User: The target is an HxlR-type helix-turn-helix protein from the Terrabacteria group, possibly a single domain: MGTPEGNVSGQGCPILYALSIIGQKWKLPLLWYLHERPTTRFNELKRRVPGISNLMLTKSLRELEGAGLVLRDQRDTVPPHVEYSLTARGEALLPALNELYSWGVEQMRLGADEAGAPAADRPAR

The starting design is a 66-residue minibinder: SFEYLKSLPPREKRRAARILRRYLRYAERRLRELDEEGDESDDARDEVSALSARIWRIFDMLEALQ

Computed backbone of the complex, before any changes:
């Protein structure tokens, strides 16, 4: 018998738990754009996340809402007016997301420097 | 309306879920077609918004049937 934290694979790892909520490719970019532009609509989110499909955007927002990170506010007009925003729980992720963003910027800069580097520095395997 | 669905007998819940999953597959297939066509007209955008809202409502109903 072990403790729930360290002795059961995946149950005690906070990173794996976080990934079970936000580990899908599109979820962090969506949370980032909702942070930048509070209260936004479906077509604006689609435009801001290049490459996301309409189906994937719908499913991703649904999963984020179900996880308590995104609030969906629908007014029954014709056509329906639907707006998305972060919940308090979603806002609580922002410090970590800001750190990830900063790390990502640095990795993009390093990647650009490597693209300019001579290939002769890379040993054959 | 969700209270009505939650109160259904188990057999009727299973039947309703099968019907809703067919509608879900149709709506999802239509969204994929719209993505592949790349039509950015106002009519296409309105259809996308309506399909997204319909898919969302179907998921709500399916959860109520559980």
């Amino acid at each position: 018998m072990g403790t729930p934290e360290g002795n059961v694979s995946g149950q005690g790892c906070p990173i794996l738990y976080a990934l079970s909520i936000i580990g899908q490719k599109w979820k962090l970019p969506l949370l980032w754009y909702l942070h930048e532009r509070p209260t936004t609509r479906f077509n604006e989110l689609k435009r801001r996340v290049p490459g996301i499909s309409n189906l994937m955007l719908t499913k991703s927002l649904r999963e984020l809402e179900g996880a308590g990170l995104v609030l969906r506010d629908q007014r029954d007009t014709v056509p329906p007016h639907v707006e998305y925003s972060l919940t308090a729980r979603g806002e609580a992720l922002l410090p970590a997301l800001n750190e990830l963003y900063s790390w990502g910027v640095e990795q993009m800069r390093l990647g650009a420097d490597e693209a300019g580097a001579p290939a002769a520095d890379r040993p054959a395997r | 309306s969700f209270e009505y669905l939650k109160s259904l007998p188990p057999r009727e819940k299973r039947r309703a879920a099968r019907i809703l999953r067919r509608y879900l597959r149709y709506a999802e297939r239509r969204l994929r077609e719209l993505d592949e066509e790349g039509d950015e007209s106002d009519d296409a955008r309105d259809e996308v918004s309506a399909l997204s809202a319909r898919i969302w409502r179907i998921f709500d109903m399916l959860e109520a049937l559980q």

Where do they meet?

Reply: Binder helices 2 and 3 cover the target helix that carries N54 to E65. On helix 2, E28 pairs with target K59, L31 lies against target N54 and L55, and D35 hydrogen-bonds to N54. On helix 3, V48 and S52 cover target F42, while S52 and I55 meet target T58. Binder W56 rests among target L61, R62, E65, R72 and Y84, and binder F59, D60 and E63 surround R62.

Every structure and effect here is a computational prediction judged at the interface, not a measurement.

User: What do the binder substitutions D35->L, V48->L and W56->Q do?

Reply: They are predicted to weaken binding greatly. Leucine cannot make D35's hydrogen bonds to target N54, and glutamine lacks W56's broad ring. The variant has no reliable placement, so these explanations are inferences. The starting design stays the baseline, on which variants are built until one improves on it.

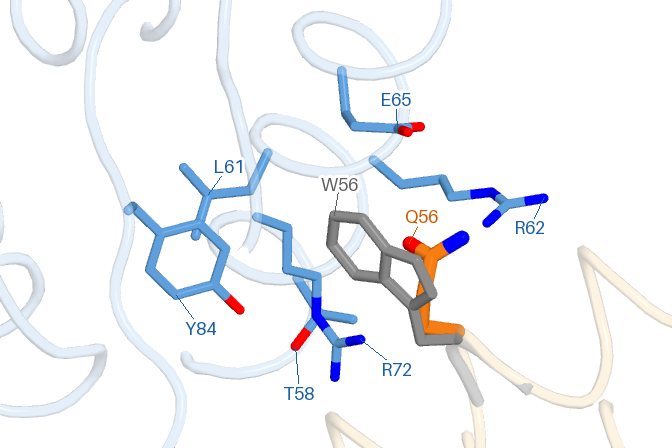
W56->Q overlaid on the earlier pose near target L61, R62 and Y84, with the old side chain gray, the new one orange and target residues blue. The close-ups each come from a single predicted structure, whose polar contacts are dashed; the discussion ignores those that don't recur across predictions.

User: How about S49->N with W56->F?

Reply: This pair is predicted to strengthen binding and becomes the baseline. The smaller ring keeps target L61, R62, E65 and R72, trading Y84 for T58. N49 grazes target F42 and N43, where serine had no stable contact, and binder R32 now reaches target L55. Phenylalanine may fit better, but either substitution could be responsible.

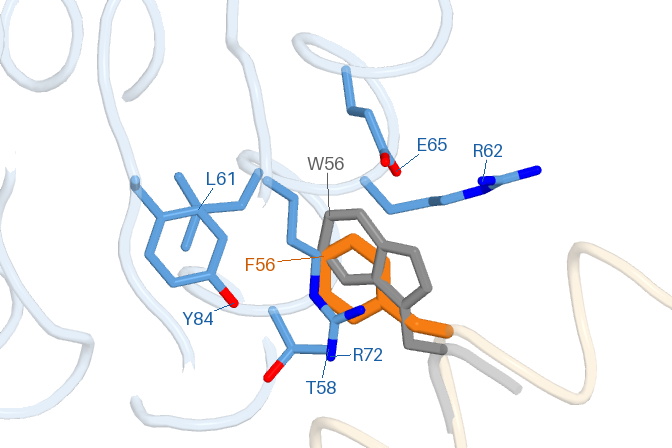
W56->F among target T58, L61, R62, E65, R72 and Y84.

User: And E28->D, F56->V and D60->S?

Reply: Predicted binding weakens sharply, so the baseline stands. No dependable pose emerges. Aspartate may fall short of target K59, valine offers less surface than the ring, and serine cannot replace D60's salt bridge to target R62.

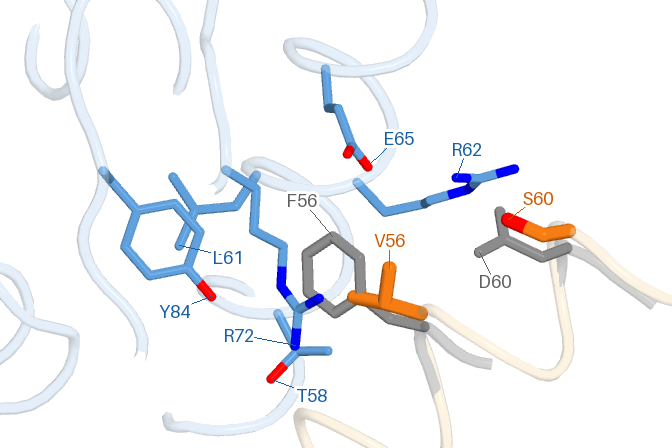
F56->V and D60->S on the earlier pose, near target L61, R62 and R72.

User: What happens with F56->S and F59->E?

Reply: Binding is predicted to weaken severely, and the variant is dropped. Both rings lay against target R62. Glutamate could in principle pair with that arginine, but the lost nonpolar surface probably matters more, though the pose is too uncertain to tell.

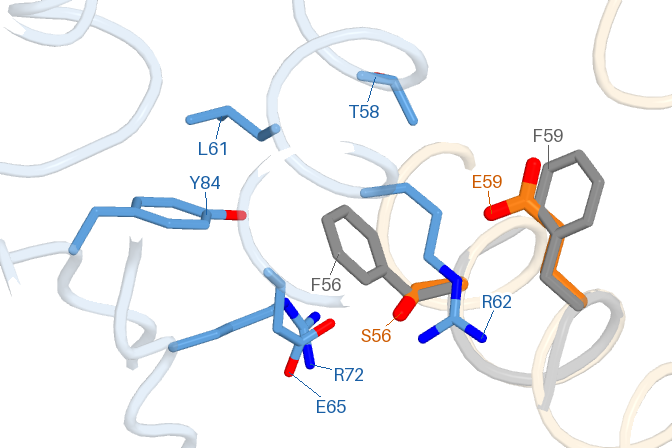
F56->S and F59->E on the earlier pose, beside target L61, R62 and E65.

User: What about L31->Q and F56->I?

Reply: Predicted binding is essentially unchanged, and neither is kept. Q31 retains leucine's neighbours and adds a hydrogen bond to target N54. I56 holds target T58, R62 and R72 but loses L61 and E65, while binder D35 gains a salt bridge to target K46. The polar gains may offset the reduced packing.

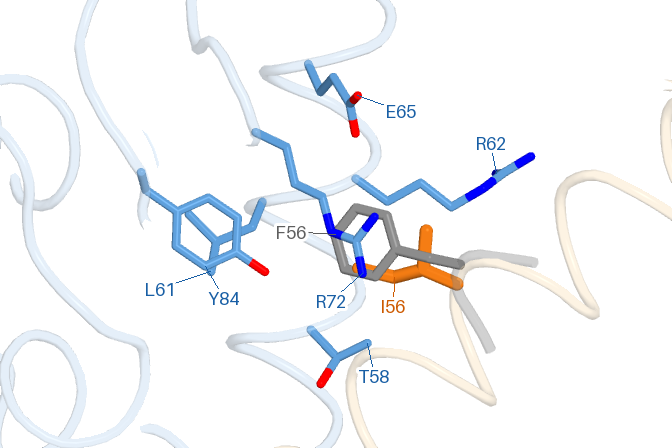
F56->I with target T58, L61, R62, E65 and R72.

User: How does A53->L with D60->N fare?

Reply: It is predicted to weaken binding substantially and is set aside. Binder A53 only skimmed target R72 and Q74, so leucine may crowd that strand, and asparagine removes a charge facing target R62. Without a trustworthy pose, both ideas are tentative.

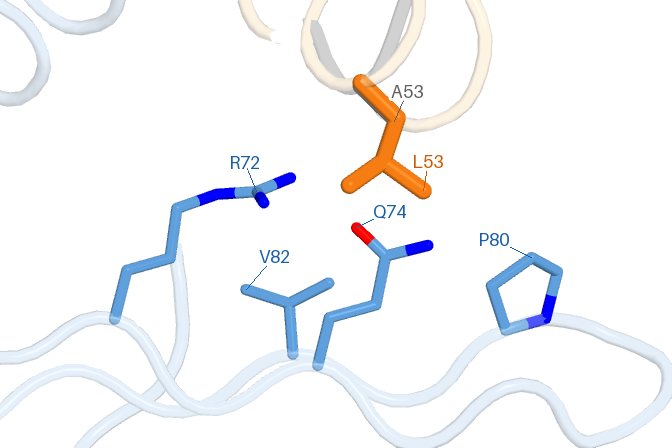
A53->L on the earlier pose, near target R72, Q74, P80 and V82.

User: And E28->R with I55->A?

Reply: Much weaker binding is predicted, with no settled pose, so the baseline holds. Arginine puts a positive charge where glutamate paired with target K59, plausibly repelling it. Alanine removes most of the side chain that covered target T58.

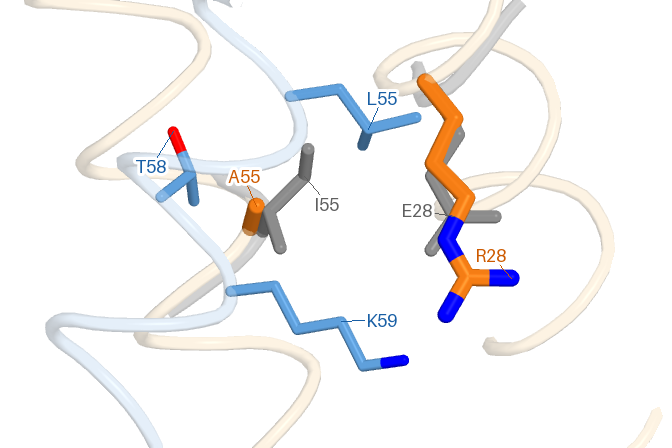
E28->R and I55->A with target L55, T58 and K59.

User: What do V48->L, N49->S and F56->Y give?

Reply: They are predicted to weaken binding markedly and are discarded. The placement is unreliable, so contacts cannot explain it. Serine merely restores the starting residue, which casts suspicion on leucine's shape beside target F42 and N54, or tyrosine's hydroxyl in the patch around target L61.

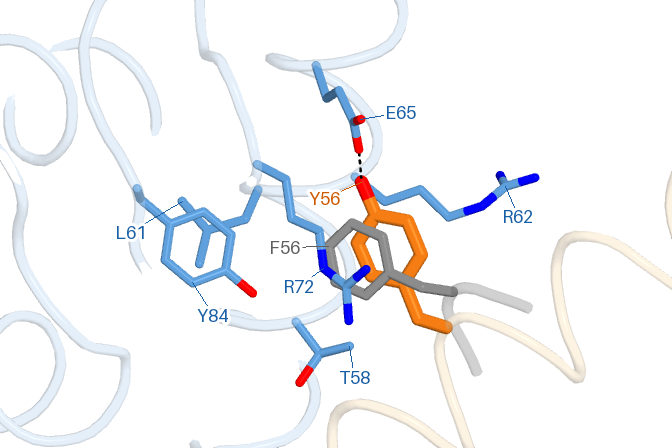
F56->Y among target L61, R62, E65, R72 and Y84.

User: What about S52->Y and F56->S?

Reply: Modelled binding weakens drastically, and neither carries forward. Binder S52 sat against target F42 and hydrogen-bonded to T58, where tyrosine may not fit. Serine at 56 also gives up the ring's packing. No credible pose is available to separate these possibilities.

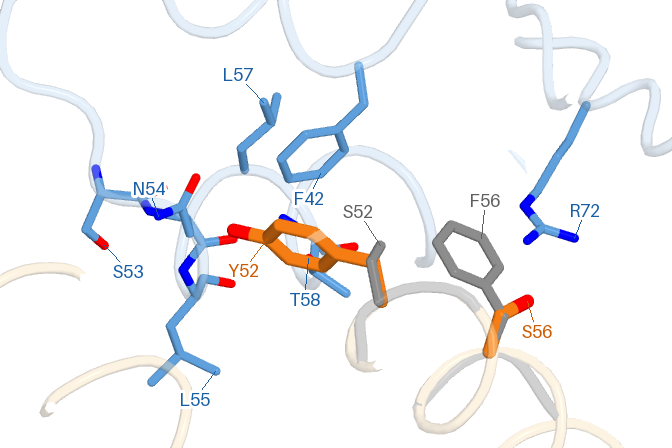
S52->Y and F56->S on the earlier pose, near target F42, N54, T58 and R72.

User: And E28->Q with D60->A?

Reply: The pair is predicted to weaken binding greatly, leaving the baseline in place. It neutralizes the partners of target K59 and R62. Although the pose is unresolved, this suggests that complementing the target's positive charge matters.

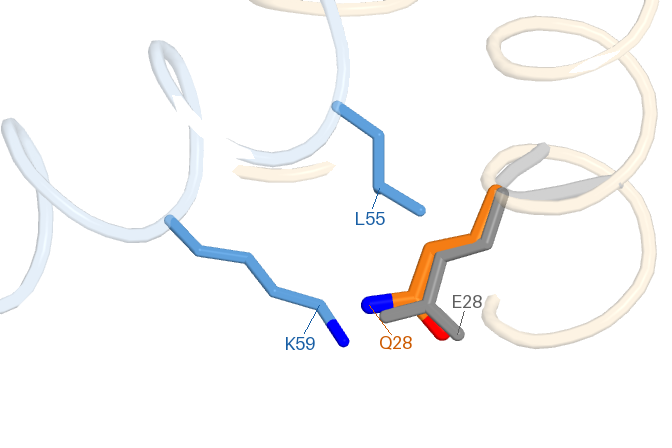
E28->Q on the earlier pose, beside target L55 and K59.

User: How do E28->Y and L31->S compare?

Reply: Binding is expected to be far weaker, so both are dropped. E28 and L31 lay against target L55. Tyrosine forfeits the salt bridge to target K59 and serine sheds nonpolar surface, which may be why the binder finds no clear position.

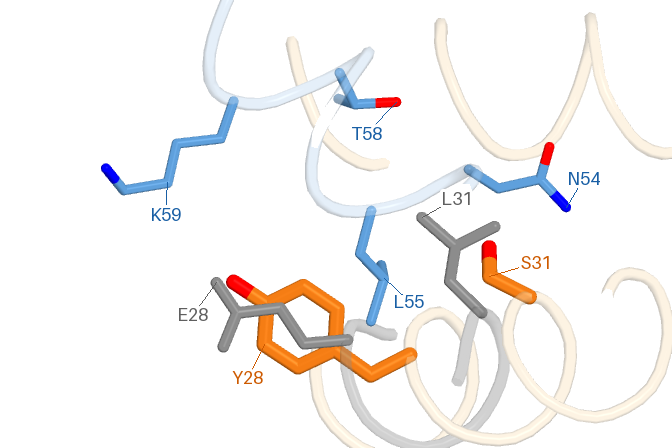
E28->Y and L31->S with target N54, L55, T58 and K59.

User: What follows from V48->Q, S52->L and F56->H?

Reply: A large weakening of binding is predicted, and the variant, which cannot be placed reliably, is rejected. Positions 48 and 56 become more polar, possibly a poor match for target F42 and L61, while leucine lacks the hydroxyl that bonded to target T58.

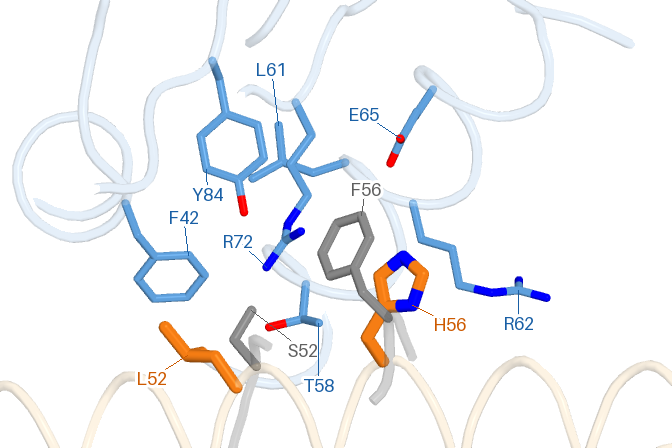
S52->L and F56->H with target F42, T58, L61 and R62.

User: What about R45->Q and A53->S?

Reply: Together they are predicted to strengthen binding, and both join the baseline. On helix 3, Q45 hydrogen-bonds to target N43, which arginine only leaned on. Binder S53 turns alanine's glancing contact into a hydrogen bond with target R72. Either new bond could account for the gain.

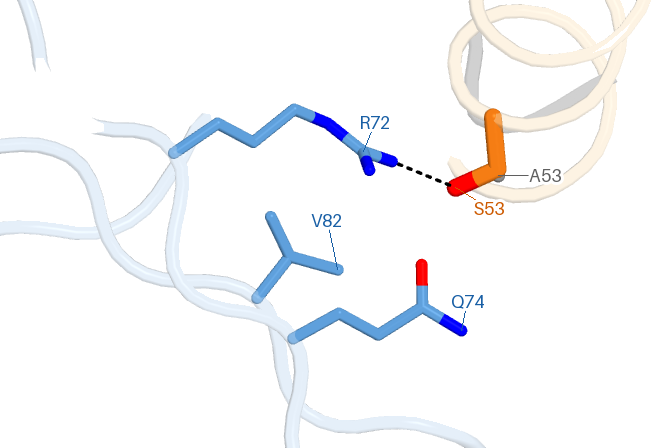
A53->S near target R72, Q74 and V82.

User: And D35->P, Q45->R and E63->D?

Reply: Predicted binding stays about level, so the baseline is retained. P35 has just a backbone hydrogen bond to target N54 in place of aspartate's network, and R45 loses the bond to target N43. D63 still pairs with target R62. Binder E36 newly engages target K46 and S53, perhaps compensating.

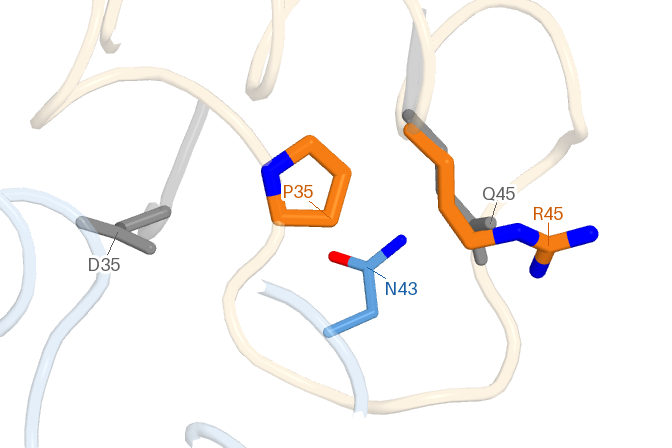
D35->P and Q45->R with target N43, the old binder overlaid on the new pose.

User: What do F59->D and E63->P do?

Reply: They are predicted to weaken binding and are not kept. D59 stays against target R62 and adds a salt bridge, but P63 loses one and may disturb helix 3. Binder D35 also gains a pairing with target K46 while losing its bond to the backbone of target L55.

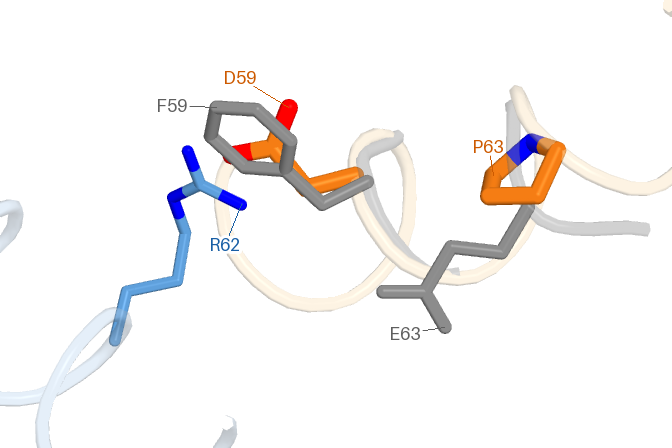
F59->D and E63->P beside target R62.

User: How about R11->A with I55->Y?

Reply: No appreciable change in binding is predicted, and the baseline remains. Binder position 11, on helix 2, has no lasting target contact either way. Y55 extends beyond target T58 to K59 and R62, while binder L31 shifts from target N54 to T58. Wider contact brings no evident benefit here.

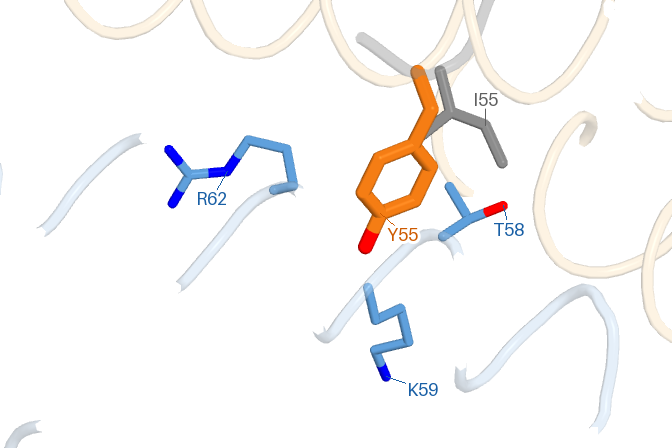
I55->Y with target T58, K59 and R62.

User: And E28->W, D35->V and S53->L?

Reply: These are predicted to weaken binding heavily, and none is adopted. Valine cannot reproduce D35's hydrogen bonds to target N54 and L55, leucine lacks the hydroxyl for target R72, and tryptophan adds bulk beside L55. With the pose uncertain, any could contribute.

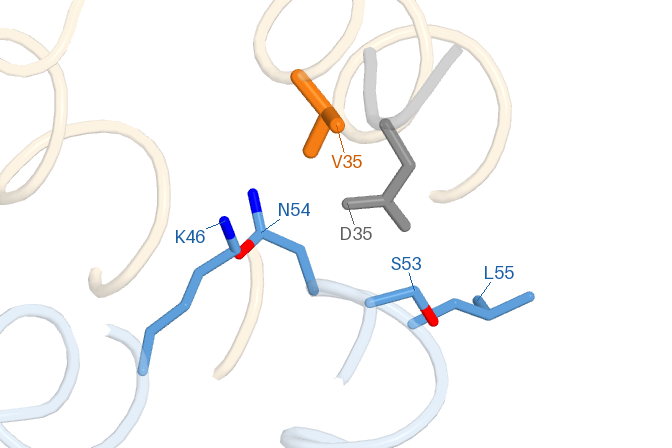
D35->V near target K46, S53, N54 and L55.

User: What happens with S52->I and F56->Q?

Reply: Computed binding weakens steeply, so the baseline stays. I52 still touches target F42 but loses T58 and its hydrogen bond. Q56 only brushes target T58, R72 and Y84, leaving the ring's packing unreplaced. Binder Q45 and S53 lose their hydrogen bonds too, and a new salt bridge from D60 to target R72 apparently cannot compensate.

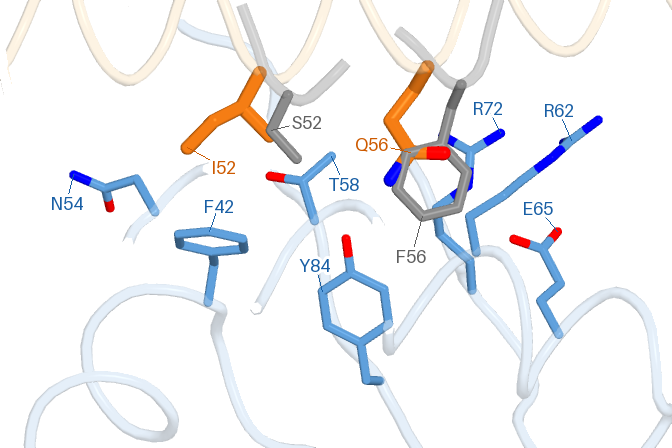
S52->I and F56->Q with target F42, T58, R72 and Y84.

User: What about V48->I, I55->Y and F59->T?

Reply: This variant is predicted to strengthen binding and becomes the baseline. I48 keeps target F42 and N54 with a larger side chain, still beta-branched. Y55 spans target T58, K59 and R62, and T59 adds a hydrogen bond while staying against R62. Binder L31 loses target N54, and Q45 its bond to target N43. Since I55->Y made little difference alongside R11->A, the gain may come from I48, T59 or the combination.

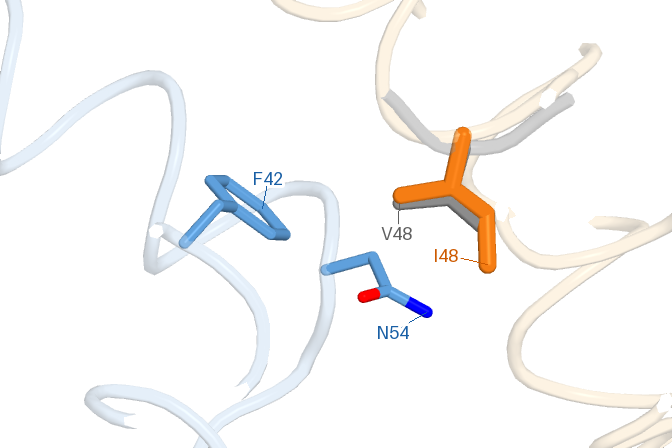
V48->I beside target F42 and N54.

User: Which design comes out best overall?

Reply: That latest baseline: SFEYLKSLPPREKRRAARILRRYLRYAERRLRELDEEGDESDDAQDEINALSSRYFRITDMLEALQ

It carries R45->Q, V48->I, S49->N, A53->S, I55->Y, W56->F and F59->T. Its interface is modelled with confidence, and it is predicted to bind far more strongly than the starting design.

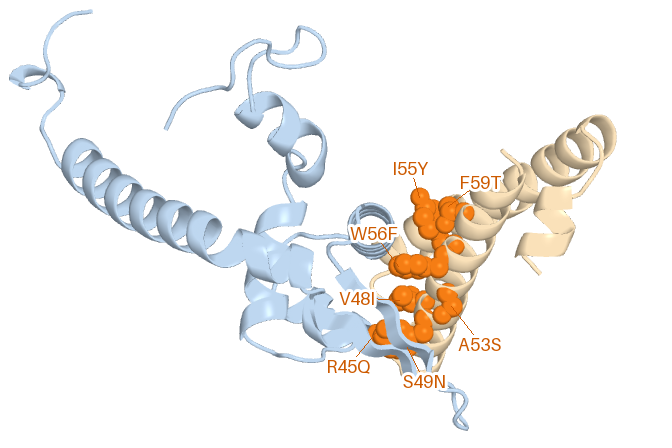
The final complex, with the target pale blue, the binder pale orange and side chains that differ from the start as orange spheres.

User: What does this target want from a binder?

Reply: The predictions favor nonpolar packing along helix 3, supported by small hydrogen-bonding residues and flanking acids. Substitutions always come in groups here, so individual preferences are inferred.

Binder position 56 favors phenylalanine against target L61, R62, E65, R72 and Y84, with tryptophan workable and isoleucine tolerated alongside Q31. Position 48 suits isoleucine or valine over target F42. Serines at 52 and 53 supply hydrogen bonds to target T58 and R72, and tyrosine or isoleucine at 55 covers T58. Around target R62, the favored set is threonine at 59 with acids at 60 and 63.

On helix 2, the predictions favor E28 facing target K59, L31 against target L55, and D35 bonding to the backbone of target N54 and L55, although variants with Q31 or P35 hold level.

They argue against bulky residues at 52, leucine at 48 or 53, and valine, tyrosine or polar residues at 56. Replacing E28 or D60 also looks risky, since every variant that does so is predicted to bind far more weakly.